# Changes to a minibinder against an MmcB family DNA repair protein

The target was an MmcB family DNA repair protein from Sphingosinicellaceae.

Target sequence: MQGPQPLPAAPSRPDPQGLTAGITRGVCRLFWLSGFAPVREVTLANGRRADVLGVNPKGTLWIAEVKTSRADLLGDCKWPAYRDFCDAFLWAVPEDLAPLLDAPAFLPEEAGLVVADAHGAALVRPPVARPLAAARRRAVTLALARTAAERAHRLADPGFEGFAAR

Starting minibinder sequence: MEEILKELDELLDGFKEALEKGDKAKADEYSAKILKILKAVEGASKEEKKIIKRALYRALIYSPSPDGAYKELAEAAMKLLNSIN

Here is the predicted structure of the unmutated complex.
């Protein structure tokens, strides 16, 4: 059984996961202020999990991918597939990584750029939209809606043992 | 221009800390100092402005507020950033 005590106040902070959580929170806040309702960690039809997927009242779909280090950014060879599941794609990175996203490999003429830290986020390069086909839009919107609805239901009824049945 | 980046980084560190502590007076003071520097370098060359690009990003990250208190800072930072691209 893991420790009954709270985390010690003195130990090292923050870790890379703390930075990722902060950037992700900032992206969600930025999406909201931009008119998008954000949902984190949405599984798409290709099996990949989008870090943040947002939808606006017109049904426009944005995906933001969070990268927190050079290794994280340069090691991801599968990110282009996300472009098939959104109208616009955005990078979300700490400020020190942002210059790397100017390289042609990261599609700076199409992908938006969010710079963020644990405090907040700013959209420094707007994305260029490439509208989804209607069938794909329906499927991604359904995935978003089902993910959000399940999480809302779990939050509202956390003691329901039937969650384990699915 | 490296000296200016160093000064901006120090001021931005202070700005961030003041915002996190809710110290409005200090945040306003740091914002004004940063804004003054950003205004002073508007005439610099594109290559010189690239040296401070990451500080422009930081100013943009920290300047949003519910009351719009740092809007001029955000506008100055974005203006410089746009002149680089």

All binding outcomes were computed from predicted structures, and nothing was measured.

## K16S/Y57F/R58K

K16S/Y57F/R58K was predicted to diminish binding relative to the starting design, which remained the current lead. Binder Lys16 had formed a salt bridge with target Asp117, and binder Arg58 had rested against target Glu95. Tyr57, on the binder's third helix, had covered target Glu95, Ala98, Val115 and Val124. The mutant could not be placed reliably, so the lost charge and tyrosine hydroxyl were only possible causes.

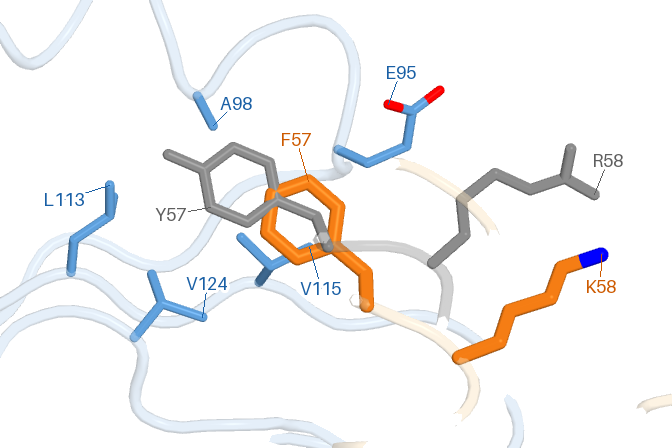
Y57F/R58K near target Glu95, Ala98, Val115 and Val124, with old side chains gray, new ones orange and target residues blue. Only one of the repeated predictions is pictured each time, with dashes for its possible hydrogen bonds; the text goes by what most predictions agree on, which may be fewer bonds.

## L60Y/I61V

With L60Y/I61V, predicted binding was sharply reduced. On the binder's third helix, Leu60 had grazed target Ala122 and Val124, while its neighbor Ile61 had sat against target Val115, Ala116 and Gly120. No dependable arrangement emerged for the mutant. Tyrosine may have crowded this largely nonpolar surface, or the shorter valine may have covered too little of it.

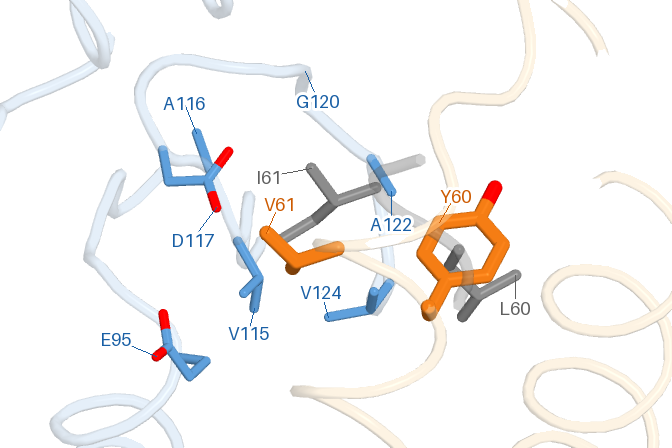
L60Y/I61V with target Val115, Ala116, Gly120, Ala122 and Val124.

## E20L/S65Y

E20L/S65Y was predicted to be advantageous and became the current lead. Glu20, on the binder's first helix, had only brushed target His119, whereas leucine settled against it. In a binder loop, Ser65 had lacked a stable partner, but tyrosine reached target Gln5 and Leu33. The binder also shifted, bringing its Leu19 and Tyr62 against target Leu7. Burial of more nonpolar surface probably helped, although neither change was tested alone.

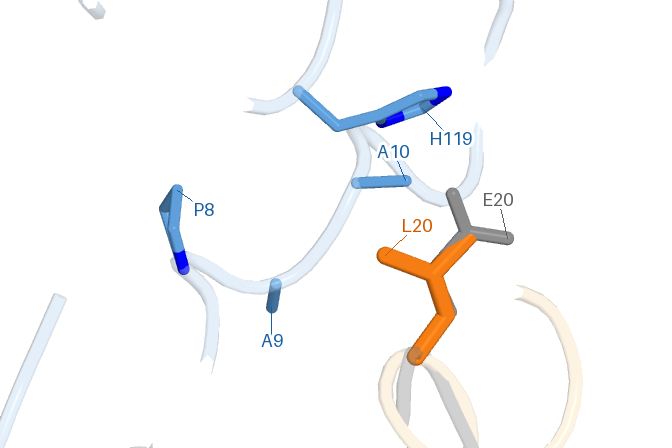
E20L near target Pro8, Ala9, Ala10 and His119, with the old binder overlaid on the new pose.

## L20D/L60Y

The L20D/L60Y mutant was much less likely to bind, by the model, than the current lead. Aspartate put a charge where binder Leu20 had met target His119, and tyrosine again enlarged binder Leu60 beside target Ala122 and Val124. Neither mutant carrying L60Y could be positioned with confidence, which cast suspicion on that change without clearing the aspartate.

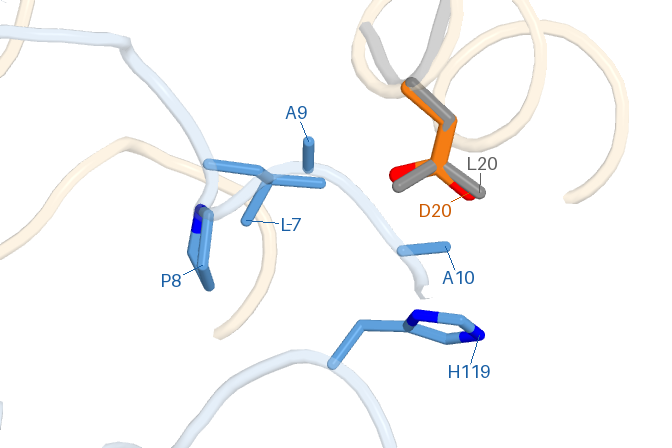
L20D near target Leu7, Pro8 and His119, overlaid on the earlier design's pose.

## Y57L/Y62R

Y57L/Y62R was predicted to be severely damaging. Binder Tyr57 had spanned target Glu95, Ala98, Val115 and Val124, and binder Tyr62 had touched target Leu7 while hydrogen bonding to target Asp117. The mutant's placement was too uncertain to reveal new contacts. Removing both rings plausibly cost broad, flat surfaces that leucine and a flexible arginine could not replace.

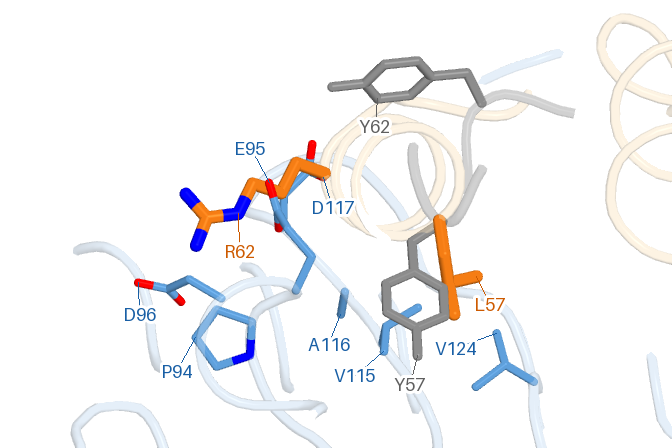
Y57L/Y62R with target Glu95, Val115, Asp117 and Val124, overlaid on the earlier design's pose.

## L20Y/L81F

For L20Y/L81F, predicted binding was reduced. Each aromatic residue kept its predecessor's partner: binder Tyr20 lay against target His119, and Phe81, on the binder's fourth helix, against target Val124. Elsewhere, binder Tyr62 lost contact with target Leu7. The larger side chains may have disturbed the fit, though the contacts did not show which was responsible.

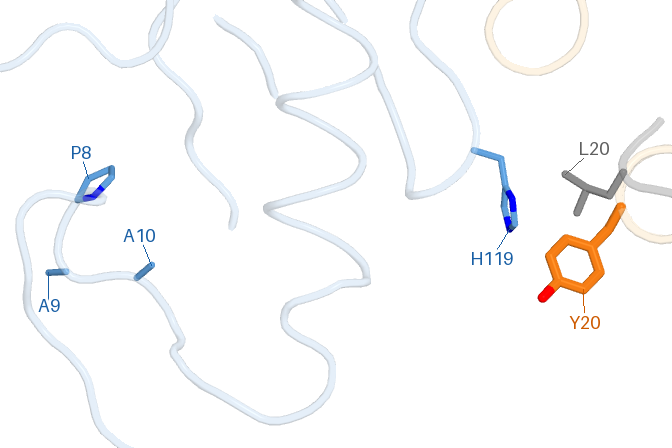
L20Y beside target Pro8, Ala9, Ala10 and His119.

## K16R/D28Y

K16R/D28Y made the design less likely to bind, by the model. In the current lead, binder Lys16 leaned on target His119, but arginine found no lasting partner despite carrying the same charge. Position 28, on the binder's second helix, made no persistent contact as either aspartate or tyrosine. The lost lysine contact was the simpler explanation, although an indirect effect of D28Y remained possible.

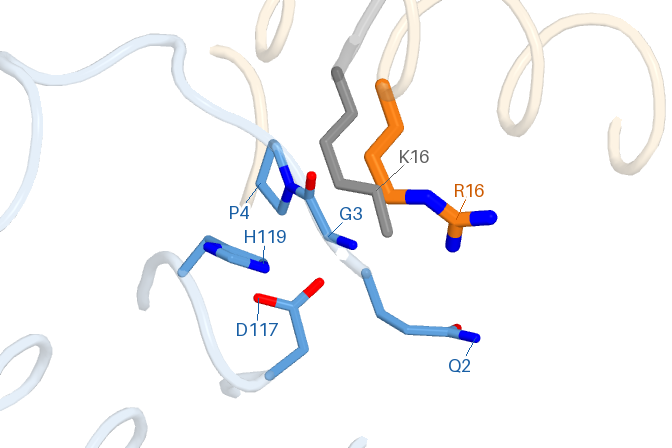
K16R with target Gln2, Pro4, Asp117 and His119.

## I61F/M78I

I61F/M78I was predicted to diminish binding greatly. Binder Ile61 had fitted against target Val115, Ala116, Gly120 and Ala121, while Met78, on the binder's fourth helix, had skimmed target Leu123 and Val124. The mutant yielded no trustworthy complex. Small alanine and glycine residues let a helix approach closely, perhaps leaving too little room for a rigid phenyl ring, but M78I could also have contributed.

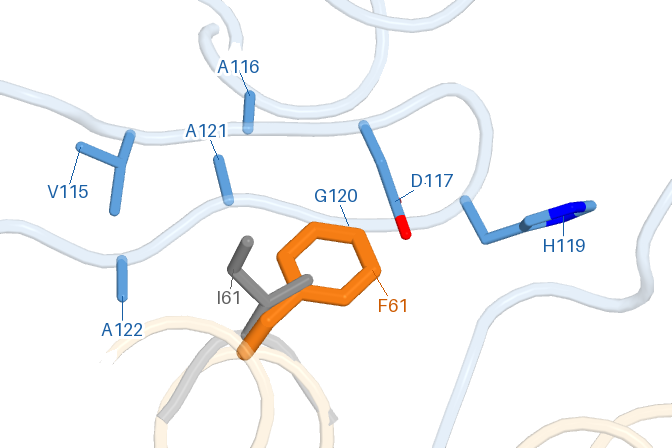
I61F near target Val115, Ala116, Gly120 and Ala121, overlaid on the earlier design's pose.

## K53R/Y62F

K53R/Y62F was predicted to be tolerated, with binding essentially unchanged, and was not carried forward. On the binder's third helix, arginine turned the marginal contact of Lys53 with target Asp102 into a salt bridge. Binder Phe62 stayed against target Leu7 but, lacking a hydroxyl, lost the hydrogen bond to target Asp117. The gain and loss may have cancelled, or both may have mattered little.

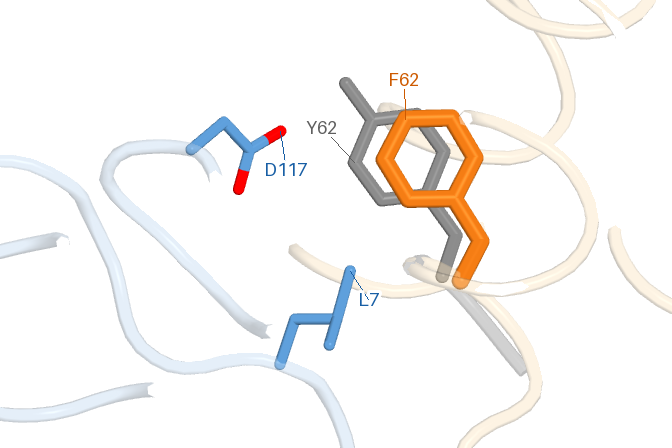
Y62F beside target Leu7 and Asp117.

## Y57F/R58Q/L60V

With Y57F/R58Q/L60V, predicted binding fell steeply. The changes removed the hydroxyl of binder Tyr57, which had covered target Glu95, Ala98, Val115 and Val124, and the charge of binder Arg58, which had just reached target Glu95. They also shortened binder Leu60 near target Ala122 and Val124. No reliable pose was obtained, as with the earlier Y57F mutant. The hydroxyl may therefore have mattered, but both mutants also replaced Arg58.

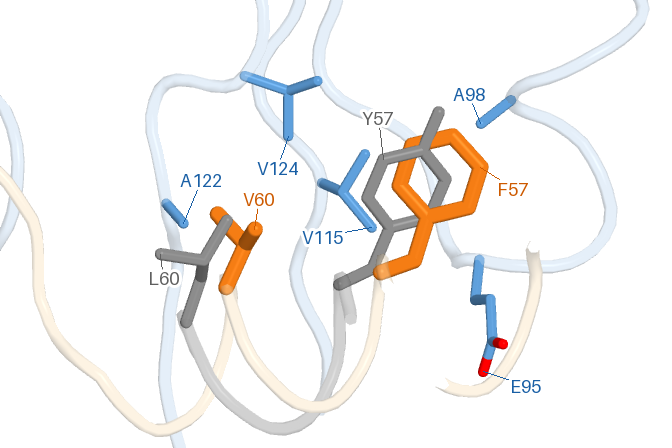
Y57F/L60V with target Glu95, Ala98, Val115, Ala122 and Val124.

## R58H/P64Q

R58H/P64Q was predicted to boost binding and became the current lead. Binder His58 pressed against target Glu95 and hydrogen bonded to it, where arginine had made only glancing contact. At the end of the binder's third helix, Pro64 had grazed target Leu33 and Ala121, and glutamine grazed only the latter.

The binder moved, and its Tyr65 left target Gln5 to lie against target Asp117 and His119, hydrogen bonding to the aspartate. Binder Leu19 and Tyr62 both released target Leu7. Replacing proline may have freed the backbone for this rearrangement, though its effect could not be separated from that of the histidine.

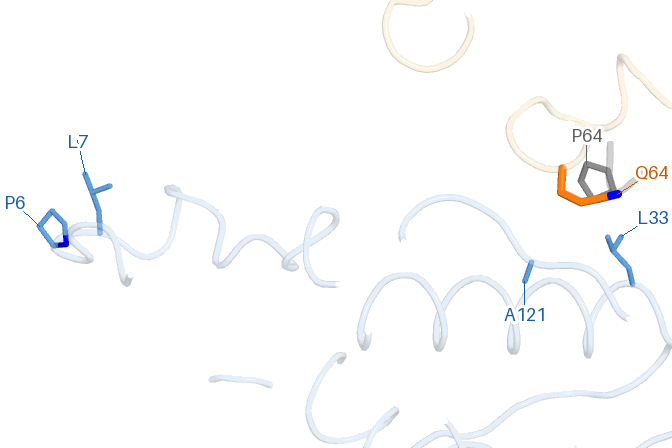
P64Q with target Pro6, Leu7, Leu33 and Ala121.

## R54S/H58R/I61L

For R54S/H58R/I61L, predicted binding was improved, and this mutant became the current lead. On the binder's third helix, serine gave up the faint contact of Arg54 with target Glu95, while the restored Arg58 replaced histidine's hydrogen bond to that glutamate with a salt bridge. Binder Leu61 kept isoleucine's contacts with target Val115, Ala116 and Gly120 and added Ala121.

Binder Lys16 also formed a salt bridge with target Glu95, binder Tyr57 exchanged target Glu95 for Leu113, and binder Leu60 settled onto target Ala122. Better charge pairing and leucine's different branching could both have helped. The reversion suggested that His58 was dispensable in this setting.

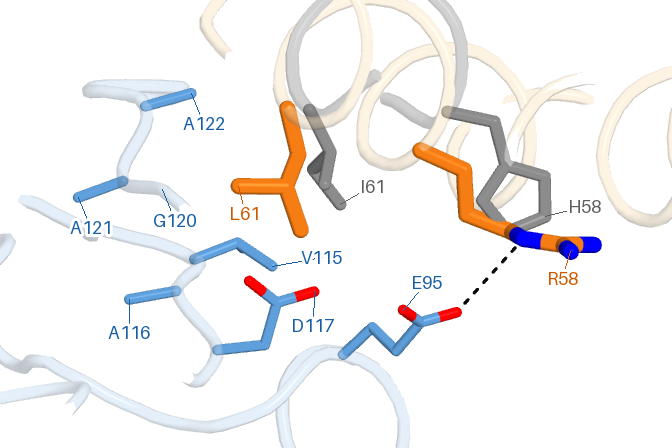
H58R/I61L with target Glu95, Val115, Ala116, Gly120 and Ala121.

## Y65S/L81F

Y65S/L81F was predicted to be highly damaging. Binder Tyr65 had lain across target Asp117, His119 and Gly120 and hydrogen bonded to the aspartate, and serine retained none of this. Binder Phe81 still met target Val124. The binder's Lys16 and Arg58 lost their salt bridges to target Glu95, and its Tyr57 traded target Leu113 for Pro99. New contacts from binder Leu61 to target Asp117 and from binder Met78 to target Val124 evidently did not compensate. The loop tyrosine may have steadied the whole arrangement.

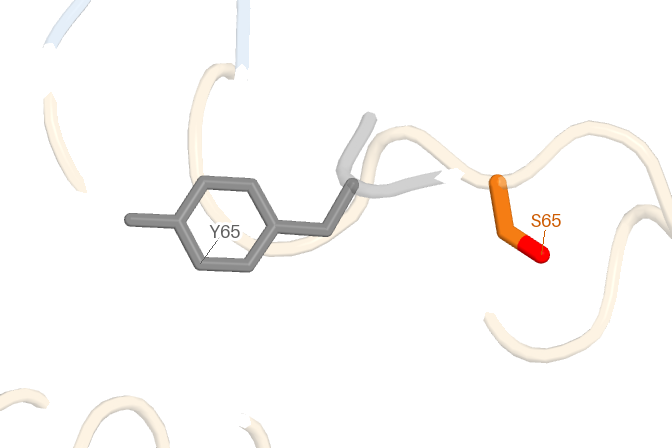
Y65S, with the old binder overlaid on the new pose and no target residue near enough to draw.

## Y62F/Y65N

The Y62F/Y65N mutant was less likely to bind, by the model. In the current lead, binder Tyr62 hydrogen bonded to target Glu95, which phenylalanine could only rest against. Binder Asn65 lost the tyrosine's hold on target Asp117, His119 and Gly120, and binder Leu81 slipped off target Val124. Y65N seemed the likelier cause, since Y62F had been tolerated earlier, albeit alongside K53R and with different partners.

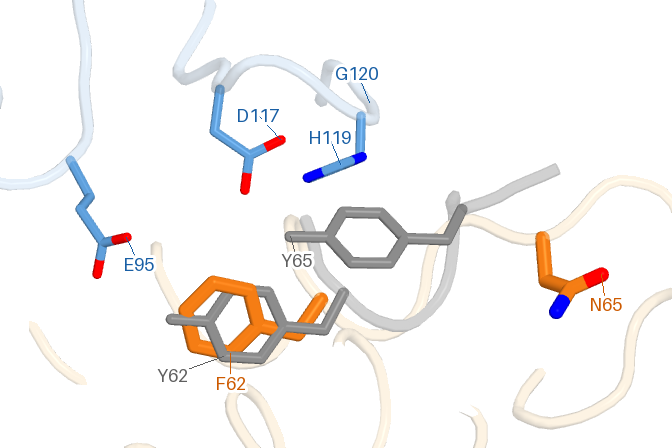
Y62F/Y65N with target Glu95, Asp117, His119 and Gly120.

## L20N/Y65H/L81I

L20N/Y65H/L81I was predicted to diminish binding, so the current lead was kept. Binder Asn20 only brushed target His119, where leucine had sat firmly, and binder His65 kept none of the tyrosine's contacts. Binder Ile81 remained on target Val124. Binder Leu61 gained contact with target Asp117, but binder Arg58 lost its salt bridge to target Glu95. A smaller, more polar ring appeared unable to replace the loop tyrosine, although the other changes may have shared the cost.

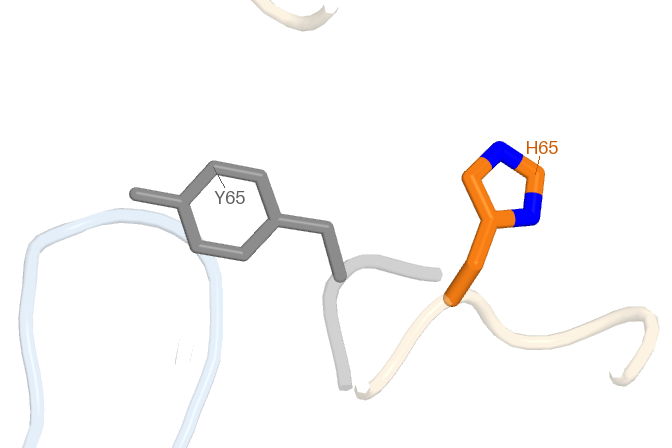
Y65H, with the old binder overlaid on the new pose and no target residue within drawing range.

## E20L/R54S/I61L/P64Q/S65Y

The best design overall carried E20L/R54S/I61L/P64Q/S65Y. Its predicted binding was greatly improved over the start, and its interface was modelled with confidence.

Final sequence: MEEILKELDELLDGFKEALLKGDKAKADEYSAKILKILKAVEGASKEEKKIIKSALYRALLYSQYPDGAYKELAEAAMKLLNSIN

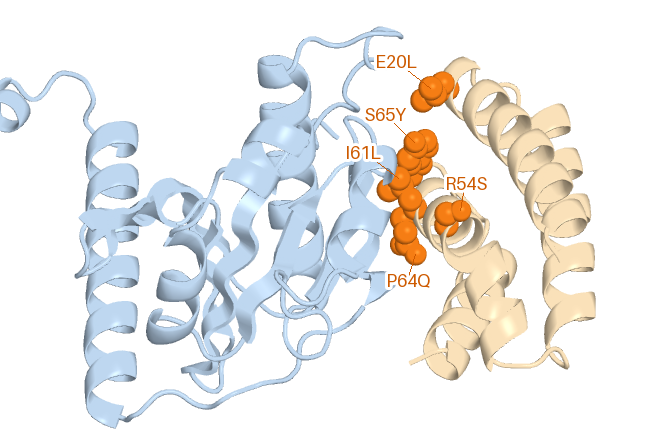
The whole final complex, with the target pale blue, the binder pale orange and side chains that differ from the start as orange spheres.

Because changes always came in groups, preferences at single positions remained inferences. The predictions favored a nonpolar core on the binder's third helix, with Tyr57 over target Ala98, Leu113, Val115 and Val124, binder Leu60 on target Ala122 and Val124, and binder Leu61 on target Val115, Ala116, Gly120 and Ala121. Around it, they favored leucines at binder positions 20 and 81, facing target His119 and Val124 respectively, and a tyrosine at binder position 65 that both covered target His119 and Gly120 and hydrogen bonded to target Asp117.

Positive side chains complemented the target's acids: binder Lys16 paired with target Glu95 and Asp117, binder Lys53 with target Asp102, and binder Arg58 with target Glu95, which also accepted a hydrogen bond from binder Tyr62. The predictions disfavored binders with aromatic rings at positions 20, 60, 61 or 81, valine at 60 or 61, acidic or small polar residues at 20, or any tested replacement of Lys16, Tyr57 or Tyr65.